# Tuning a nanobody against a bacterial four helix bundle protein

The target is a four helix bundle protein from bacteria.

Target sequence: MKENVIKGKSFEFAVRIINLYKYLNTNKKELILSKQILRSGTSIGANVEEAIAGQSKKDFVAKLSISLKEAKETHYWLRLLSRCEYIDEQMFNSIINDCDEIIVILTRILQTSRKNGN

Starting nanobody, numbered sequentially rather than by an antibody scheme: QVQLVESGGGLVQPGGSLRLSCVASGFTFLTVFFYTMGWFRQAPGKEREGLSLIYTGFSGRTSYSDSVKGRFTISRDNAKNTVYLQMNSLKPEDTAVYYCVATLYLDRRKSNYWGQGTQVTVSS

Predicted complex (target, then binder):
Amino acid sequence: MKENVIKGKSFEFAVRIINLYKYLNTNKKELILSKQILRSGTSIGANVEEAIAGQSKKDFVAKLSISLKEAKETHYWLRLLSRCEYIDEQMFNSIINDCDEIIVILTRILQTSRKNGN
Amino acid sequence: QVQLVESGGGLVQPGGSLRLSCVASGFTFLTVFFYTMGWFRQAPGKEREGLSLIYTGFSGRTSYSDSVKGRFTISRDNAKNTVYLQMNSLKPEDTAVYYCVATLYLDRRKSNYWGQGTQVTVSS
Repeated sequence: MKENVIKGKSFEFAVRIINLYKYLNTNKKELILSKQILRSGTSIGANVEEAIAGQSKKDFVAKLSISLKEAKETHYWLRLLSRCEYIDEQMFNSIINDCDEIIVILTRILQTSRKNGN
Repeated sequence: QVQLVESGGGLVQPGGSLRLSCVASGFTFLTVFFYTMGWFRQAPGKEREGLSLIYTGFSGRTSYSDSVKGRFTISRDNAKNTVYLQMNSLKPEDTAVYYCVATLYLDRRKSNYWGQGTQVTVSS
């Protein structure tokens, strides 16, 4: 149930990050940080997919932990892009809210999985 | 080009309900990095009043002005590229032209796009 939710949301977030990448390249001529956030923002969902496809609880926890780290890194890049005025406050709030929700969901899943995995 | 087309306005008695629709074209909700959609109204002789906003993203953040909070509900259907305003418990002071507004970033500029407006009249 939670796994289906995070799978869908992380995919939609990745699409949104790809569109942010295009915006930064085209509208702001920002070509360096945009690559960093593209990698981290799309890796969230990639690691979710690997975790779901895994055959052990240990592998599941390891892959989702990577996904959470990528979500936190993406959160950092978003704050930098906002502080350096590559995205305005409305744009920042809109996408950071989705990032925050992903972090909360991943954290909840991992807390449950680690408690039960001993 | 971006276009917004409202529908659903009309004459209704106090206490009644109406549902406005706004179909967007020239962009899609699923493929843009940033947009907001919202509803404004303008009564004769008054300034435009912002009523409600809905933001990009699955977090689904919405906001409402105090004058309509609890009575009006904004929603959207991404597949139909459509935003709705459900208006309940209508009052004579809700009589106005209602506009759909989209804000998005094109050609390095943040731009607002307005629909043609739809008349809502609340009277007995």

Every structure and every effect on binding described here comes from calculation, not experiment.

## Step 1: F33W + T56P

Problem: What happens when the binder takes a larger ring in CDR1 and a proline in CDR2?

Solution: The predicted effect is negative. Binder Phe33 lies against a largely hydrophobic target patch of Asn19, Leu20, Tyr23, Ile87, Met91 and Ile95. In a shifted pose, Trp33 instead meets the target's charged Glu12 and Arg16, probably a poorer setting for a ring. The starting design remains the template, the design on which new mutations are made.

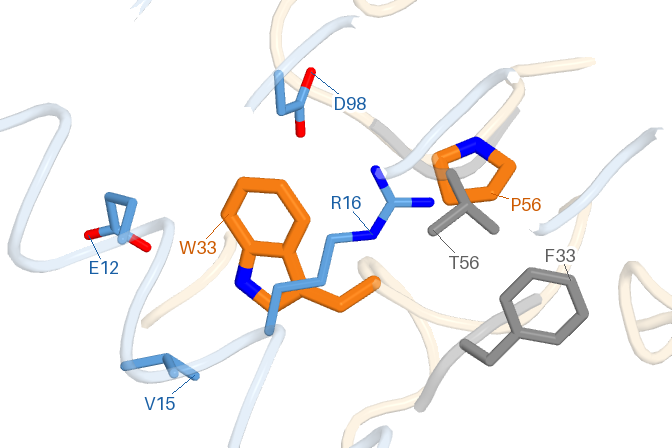
F33W + T56P near target Glu12 and Arg16, with the old binder overlaid on the new pose, old side chains gray, new ones orange and target residues blue. Dashes in these pictures mark polar contacts in a single prediction; the description keeps to bonds found in a majority of the models.

## Step 2: T31S + T56P

Problem: How does the proline fare alongside a smaller residue at binder position 31?

Solution: Computed binding goes down. In the template, Thr31 makes a backbone hydrogen bond to target Asn19, and Thr56 rests against target Arg16. The variant cannot be placed reliably, so contacts cannot explain the loss.

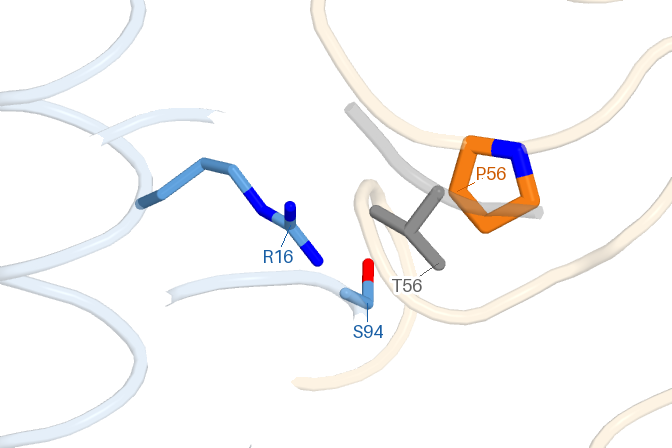
T56P beside target Arg16 and Ser94.

## Step 3: T31S + F33T

Problem: What if Ser31 is paired with a small, polar residue in place of the binder's Phe33?

Solution: The modelled interface improves. Thr33 gives up the hydrophobic patch but hydrogen-bonds to target Asn19, while binder Phe34 moves against target Arg16, Asn19 and Leu20. The neighbouring ring may thus compensate for the missing one. Ser31 makes no stable contact. Both mutations enter the template.

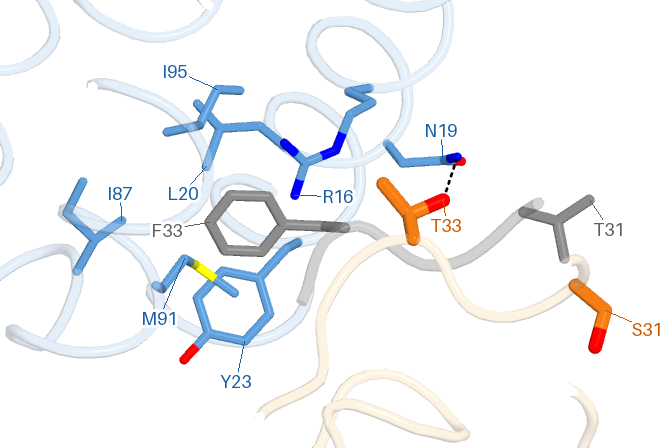
T31S + F33T with target Arg16, Asn19, Leu20 and Tyr23.

## Step 4: T33W + T56P

Problem: How do tryptophan and proline behave on this template?

Solution: They are strongly disfavored by the calculation. The pose shifts, and Trp33 again lands on target Glu12 and Arg16, losing threonine's bond to Asn19. Pro56 loses the hydrogen bonds Thr56 makes to target Arg16 and Ser94. Either loss could contribute.

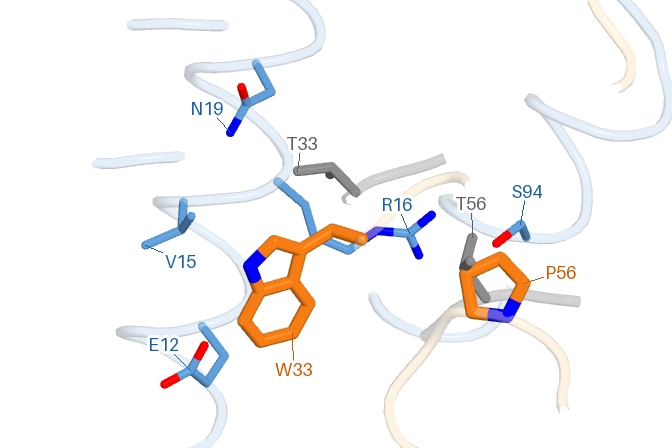
T33W + T56P with target Glu12, Arg16, Asn19 and Ser94.

## Step 5: S59R + T103R

Problem: What follows when arginines replace two small hydroxyl residues of the binder?

Solution: Computed binding goes down sharply, and no dependable pose emerges. In the template, Ser59 hydrogen-bonds to target Asp98 and Thr103 to target Gln90. Long side chains may not fit these close polar contacts, even beside an opposite charge.

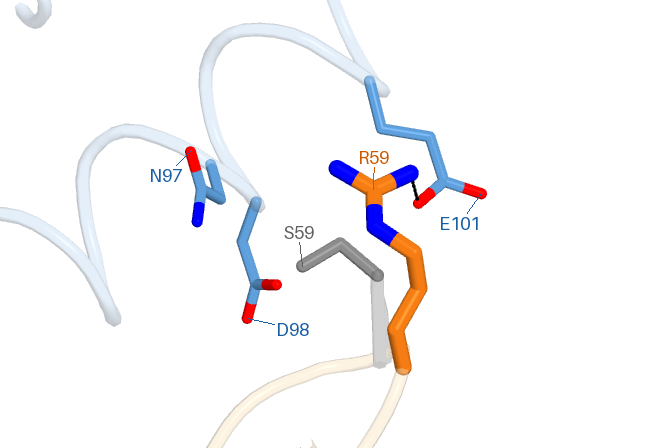
S59R near target Asn97, Asp98 and Glu101.

## Step 6: T36R + T56P

Problem: What does the proline do in company with arginine at binder position 36?

Solution: The pair is predicted to be beneficial. The pose shifts, bringing binder Leu30 against target Glu12, Val15 and Arg16. Yet Arg36 only grazes target Gln90, and Pro56 target Arg16 and Ser94, where the threonines form hydrogen bonds. The contacts do not readily explain the gain. Both mutations are carried forward.

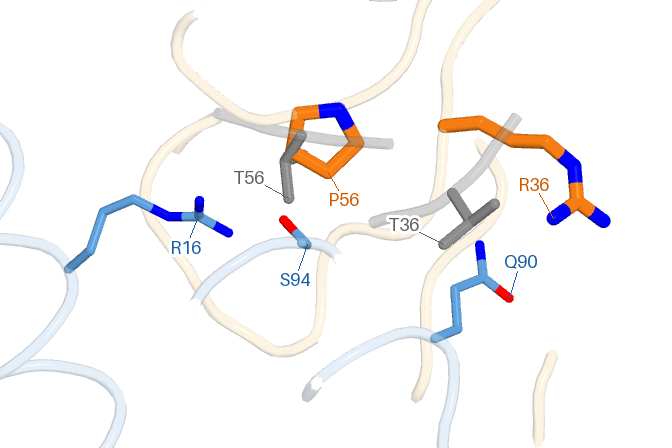
T36R + T56P with target Arg16, Gln90 and Ser94.

## Step 7: T33W + R61T + K110R

Problem: How does the binder respond to Trp33 together with changes to two basic residues?

Solution: The predicted effect is positive. In a new pose, Trp33 covers target Asn19, Leu20, Tyr23, Ile87, Met91 and Ile95, with a backbone hydrogen bond to Arg16. Thr61 gains a hydrogen bond to target Asn97, while Arg110 has no lasting contact. Covering the hydrophobic patch plausibly helps, though no mutation is tested alone. Trp33 misses this patch in steps 1 and 4, so its placement seems to depend on the surrounding sequence. All three mutations join the template.

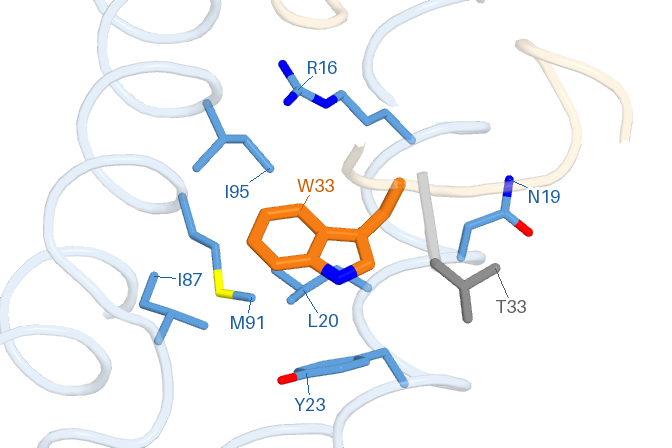
T33W among target Leu20, Tyr23, Ile87, Met91 and Ile95, with the old binder overlaid on the new pose.

## Step 8: S59I + Y105D + R108Y

Problem: What comes of making binder position 59 hydrophobic while adding an acid and relocating a tyrosine in CDR3?

Solution: The modelled interface deteriorates greatly. Ile59 loses serine's hydrogen bonds to target Asp98. Asp105 trades packing against target Tyr23 and Met91 for a salt bridge to Arg16, and Tyr108 meets target Lys22 and Tyr23. The pose shifts and binder Trp33 loses contacts, so the gains apparently fail to cover the losses.

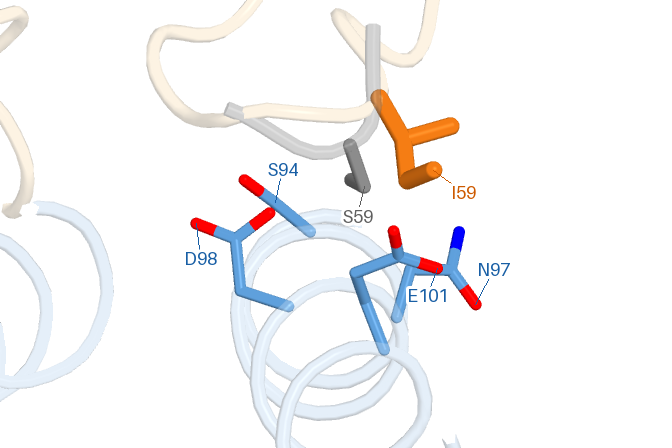
S59I beside target Ser94, Asn97, Asp98 and Glu101.

## Step 9: Y55R + Y105R + D107N

Problem: Suppose the binder gains positive charge, swapping two tyrosines for arginines and neutralizing an aspartate. What changes?

Solution: The combination is predicted to be deleterious. Arg105 forms a salt bridge with target Asp88 but leaves Tyr23 and Met91, and Arg55 loses tyrosine's hold on target Gln90. Binder Trp33 also sheds contacts. Again, a charge pair seems not to repay lost aromatic packing.

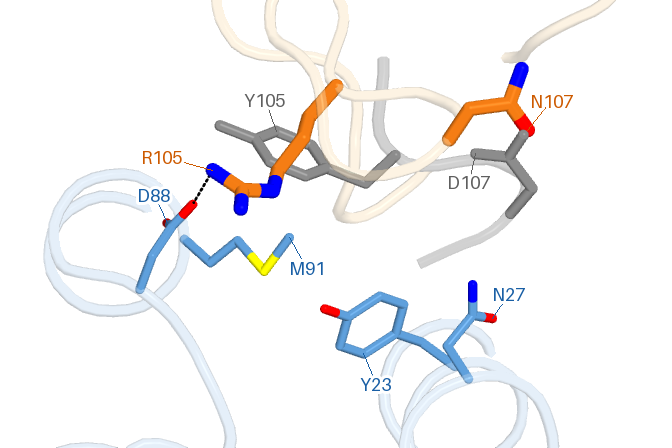
Y105R + D107N near target Tyr23, Asn27, Asp88 and Met91.

## Step 10: L30S + W33F

Problem: What is the effect of shrinking the binder's Leu30 and Trp33?

Solution: The predicted effect is strongly negative. Phenylalanine may cover the target patch around Leu20 and Met91 less well on this template, but the variant has no trustworthy pose, and Ser30 could also be responsible.

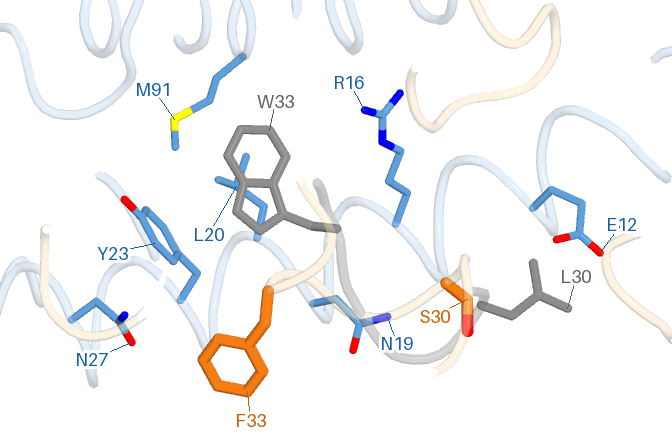
L30S + W33F laid onto the template's pose, near target Asn19, Leu20, Tyr23 and Met91.

## Step 11: W33F + F34V

Problem: And if the binder's adjacent Trp33 and Phe34 both become smaller?

Solution: Computed binding falls steeply. The template's Phe34 lies against target Gln90, Met91 and Ser94, next to the tryptophan's patch. Trimming both residues probably reduces buried surface, although the variant's placement is too uncertain to confirm this.

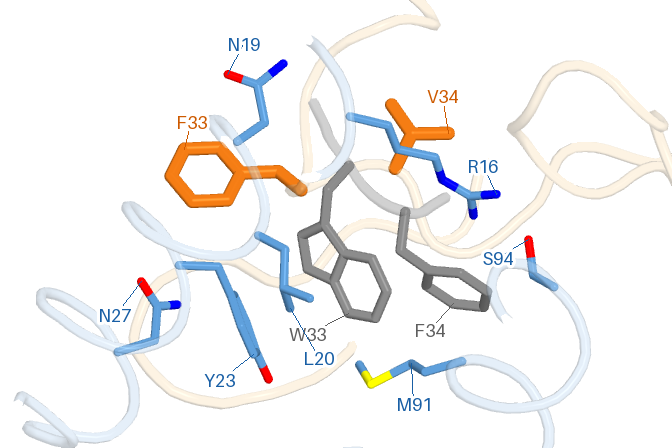
W33F + F34V laid onto the template's pose, near target Leu20, Tyr23, Met91 and Ser94.

## Step 12: L30Y + P56E

Problem: How do a ring at binder position 30 and an acid at 56 fare?

Solution: The calculation strongly disfavors them. Tyr30 lies against target Glu12, Val15 and Arg16, and Glu56 hydrogen-bonds to target Gln90 and Ser94. However, the pose moves, and binder Trp33 loses contacts with target Arg16, Asn19 and Leu20, which may outweigh these additions.

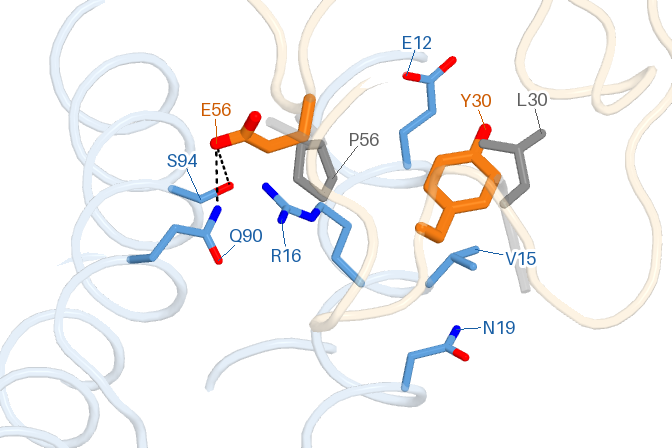
L30Y + P56E with target Glu12, Val15, Arg16, Gln90 and Ser94.

## Step 13: S31H + F58Y + Y105N

Problem: What results from giving the binder histidine at 31, a ring hydroxyl at 58 and an amide at 105?

Solution: The modelled interface deteriorates markedly. Tyr58 keeps most of phenylalanine's neighbours but loses target Phe13. Asn105 exchanges target Tyr23 and Met91 for a hydrogen bond to Gln90, and His31 touches target Asn19. Lost nonpolar packing at either 58 or 105 is a plausible cause.

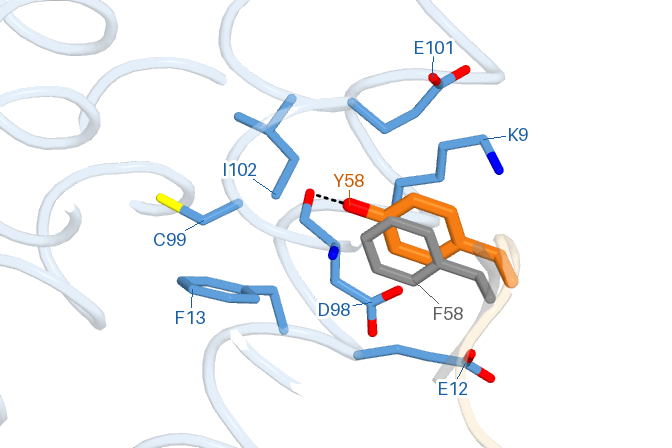
F58Y among target Lys9, Phe13, Asp98, Glu101 and Ile102.

## Step 14: G57K + R108F

Problem: What happens when binder Gly57 becomes lysine and Arg108 becomes phenylalanine?

Solution: The pair is predicted to be highly deleterious. In the template, Gly57 only brushes target Arg16 and Asp98, and Arg108 target Asn27. With no reliable pose for the variant, the cause stays open, though CDR2 may need glycine's small size or flexibility.

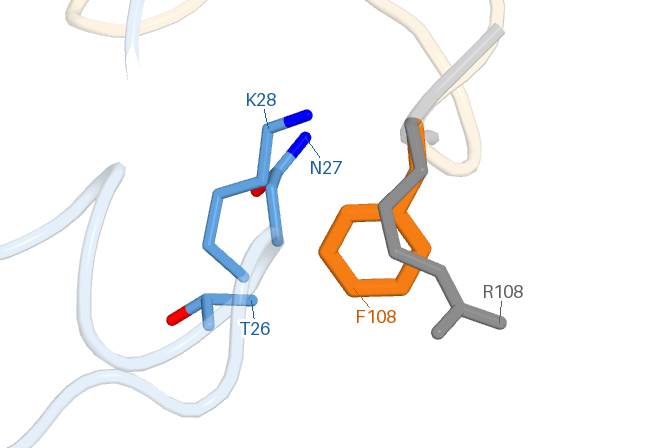
R108F laid onto the template's pose, near target Thr26, Asn27 and Lys28.

## Step 15: S59T + D107T + R110Y

Problem: How does the binder take two threonines and a tyrosine?

Solution: The change is predicted to be roughly neutral. Thr59 retains a hydroxyl and still hydrogen-bonds to target Asp98, which may explain the tolerance. Thr107 adds a backbone hydrogen bond to target Asn27 and Tyr110 reaches target Met91, without a clear net gain. The template is unchanged.

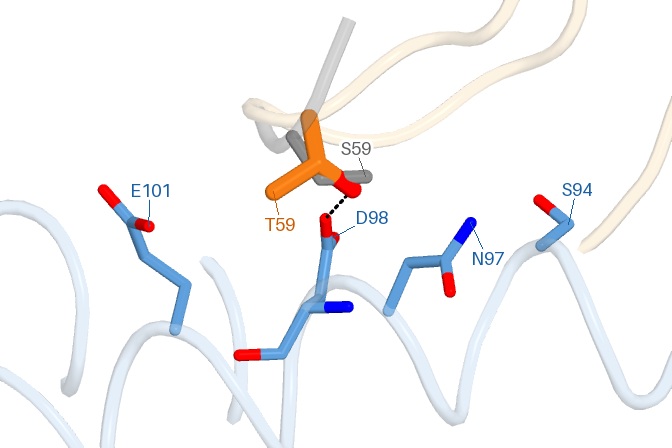
S59T beside target Ser94, Asn97, Asp98 and Glu101.

## Step 16: W33F + D107S

Problem: What does Phe33 do when paired with serine at binder position 107?

Solution: Computed binding goes down. In a shifted pose, Phe33 reaches only target Tyr23, and binder Phe34 leaves target Gln90, Met91 and Ser94. Since the template's Asp107 scarcely meets the target, the smaller ring is the likelier cause, though it is not isolated.

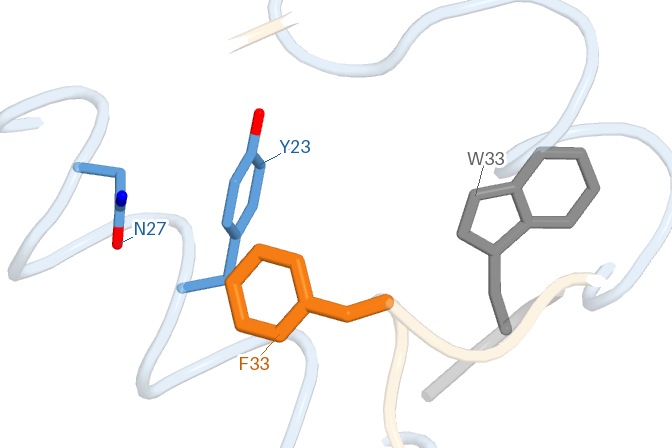
W33F near target Tyr23 and Asn27, with the old binder overlaid on the new pose.

## The resulting design

The best design is the template from step 7, with predicted binding far better than at the start. Relative to the starting nanobody, it carries T31S + F33W + T36R + T56P + R61T + K110R.

Its sequence: QVQLVESGGGLVQPGGSLRLSCVASGFTFLSVWFYRMGWFRQAPGKEREGLSLIYPGFSGTTSYSDSVKGRFTISRDNAKNTVYLQMNSLKPEDTAVYYCVATLYLDRRRSNYWGQGTQVTVSS

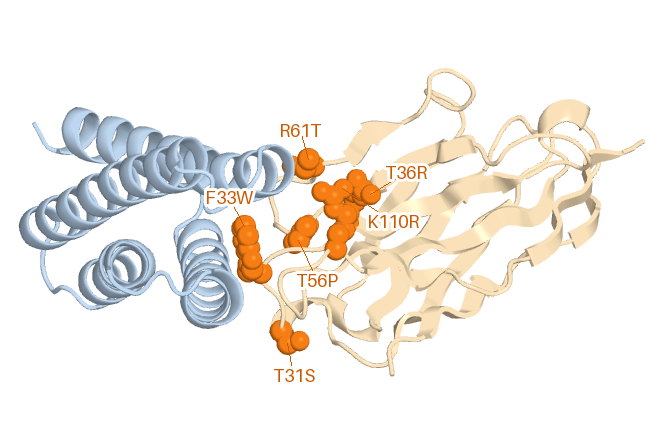
The whole complex, with the target pale blue, the binder pale orange and side chains that differ from the start as orange spheres.

## What this target wants from a binder

The predictions favor aromatic packing bordered by hydrogen bonds. Binder Trp33 covers the target patch of Leu20, Tyr23, Ile87, Met91 and Ile95, supported by the binder's Phe34 and Tyr105. Binder Phe58 occupies a second site, at target Phe13 and Ile102.

Beside it, a small hydroxyl residue, serine or threonine, at binder position 59 suits target Asp98. Binder Arg36 and Tyr55 hydrogen-bond to target Gln90, and binder Thr61 to target Asn97. The binder's Trp33 and Pro56 are favored only in some combinations, so each is best judged in context.

The calculations disfavor variants of this design that shrink Trp33, trade interface tyrosines for charged or small polar residues, or gain contacts while displacing the tryptophan. Variants with bulky residues at binder position 57 or 59 also fare poorly. Because every step combines mutations, these preferences remain inferences.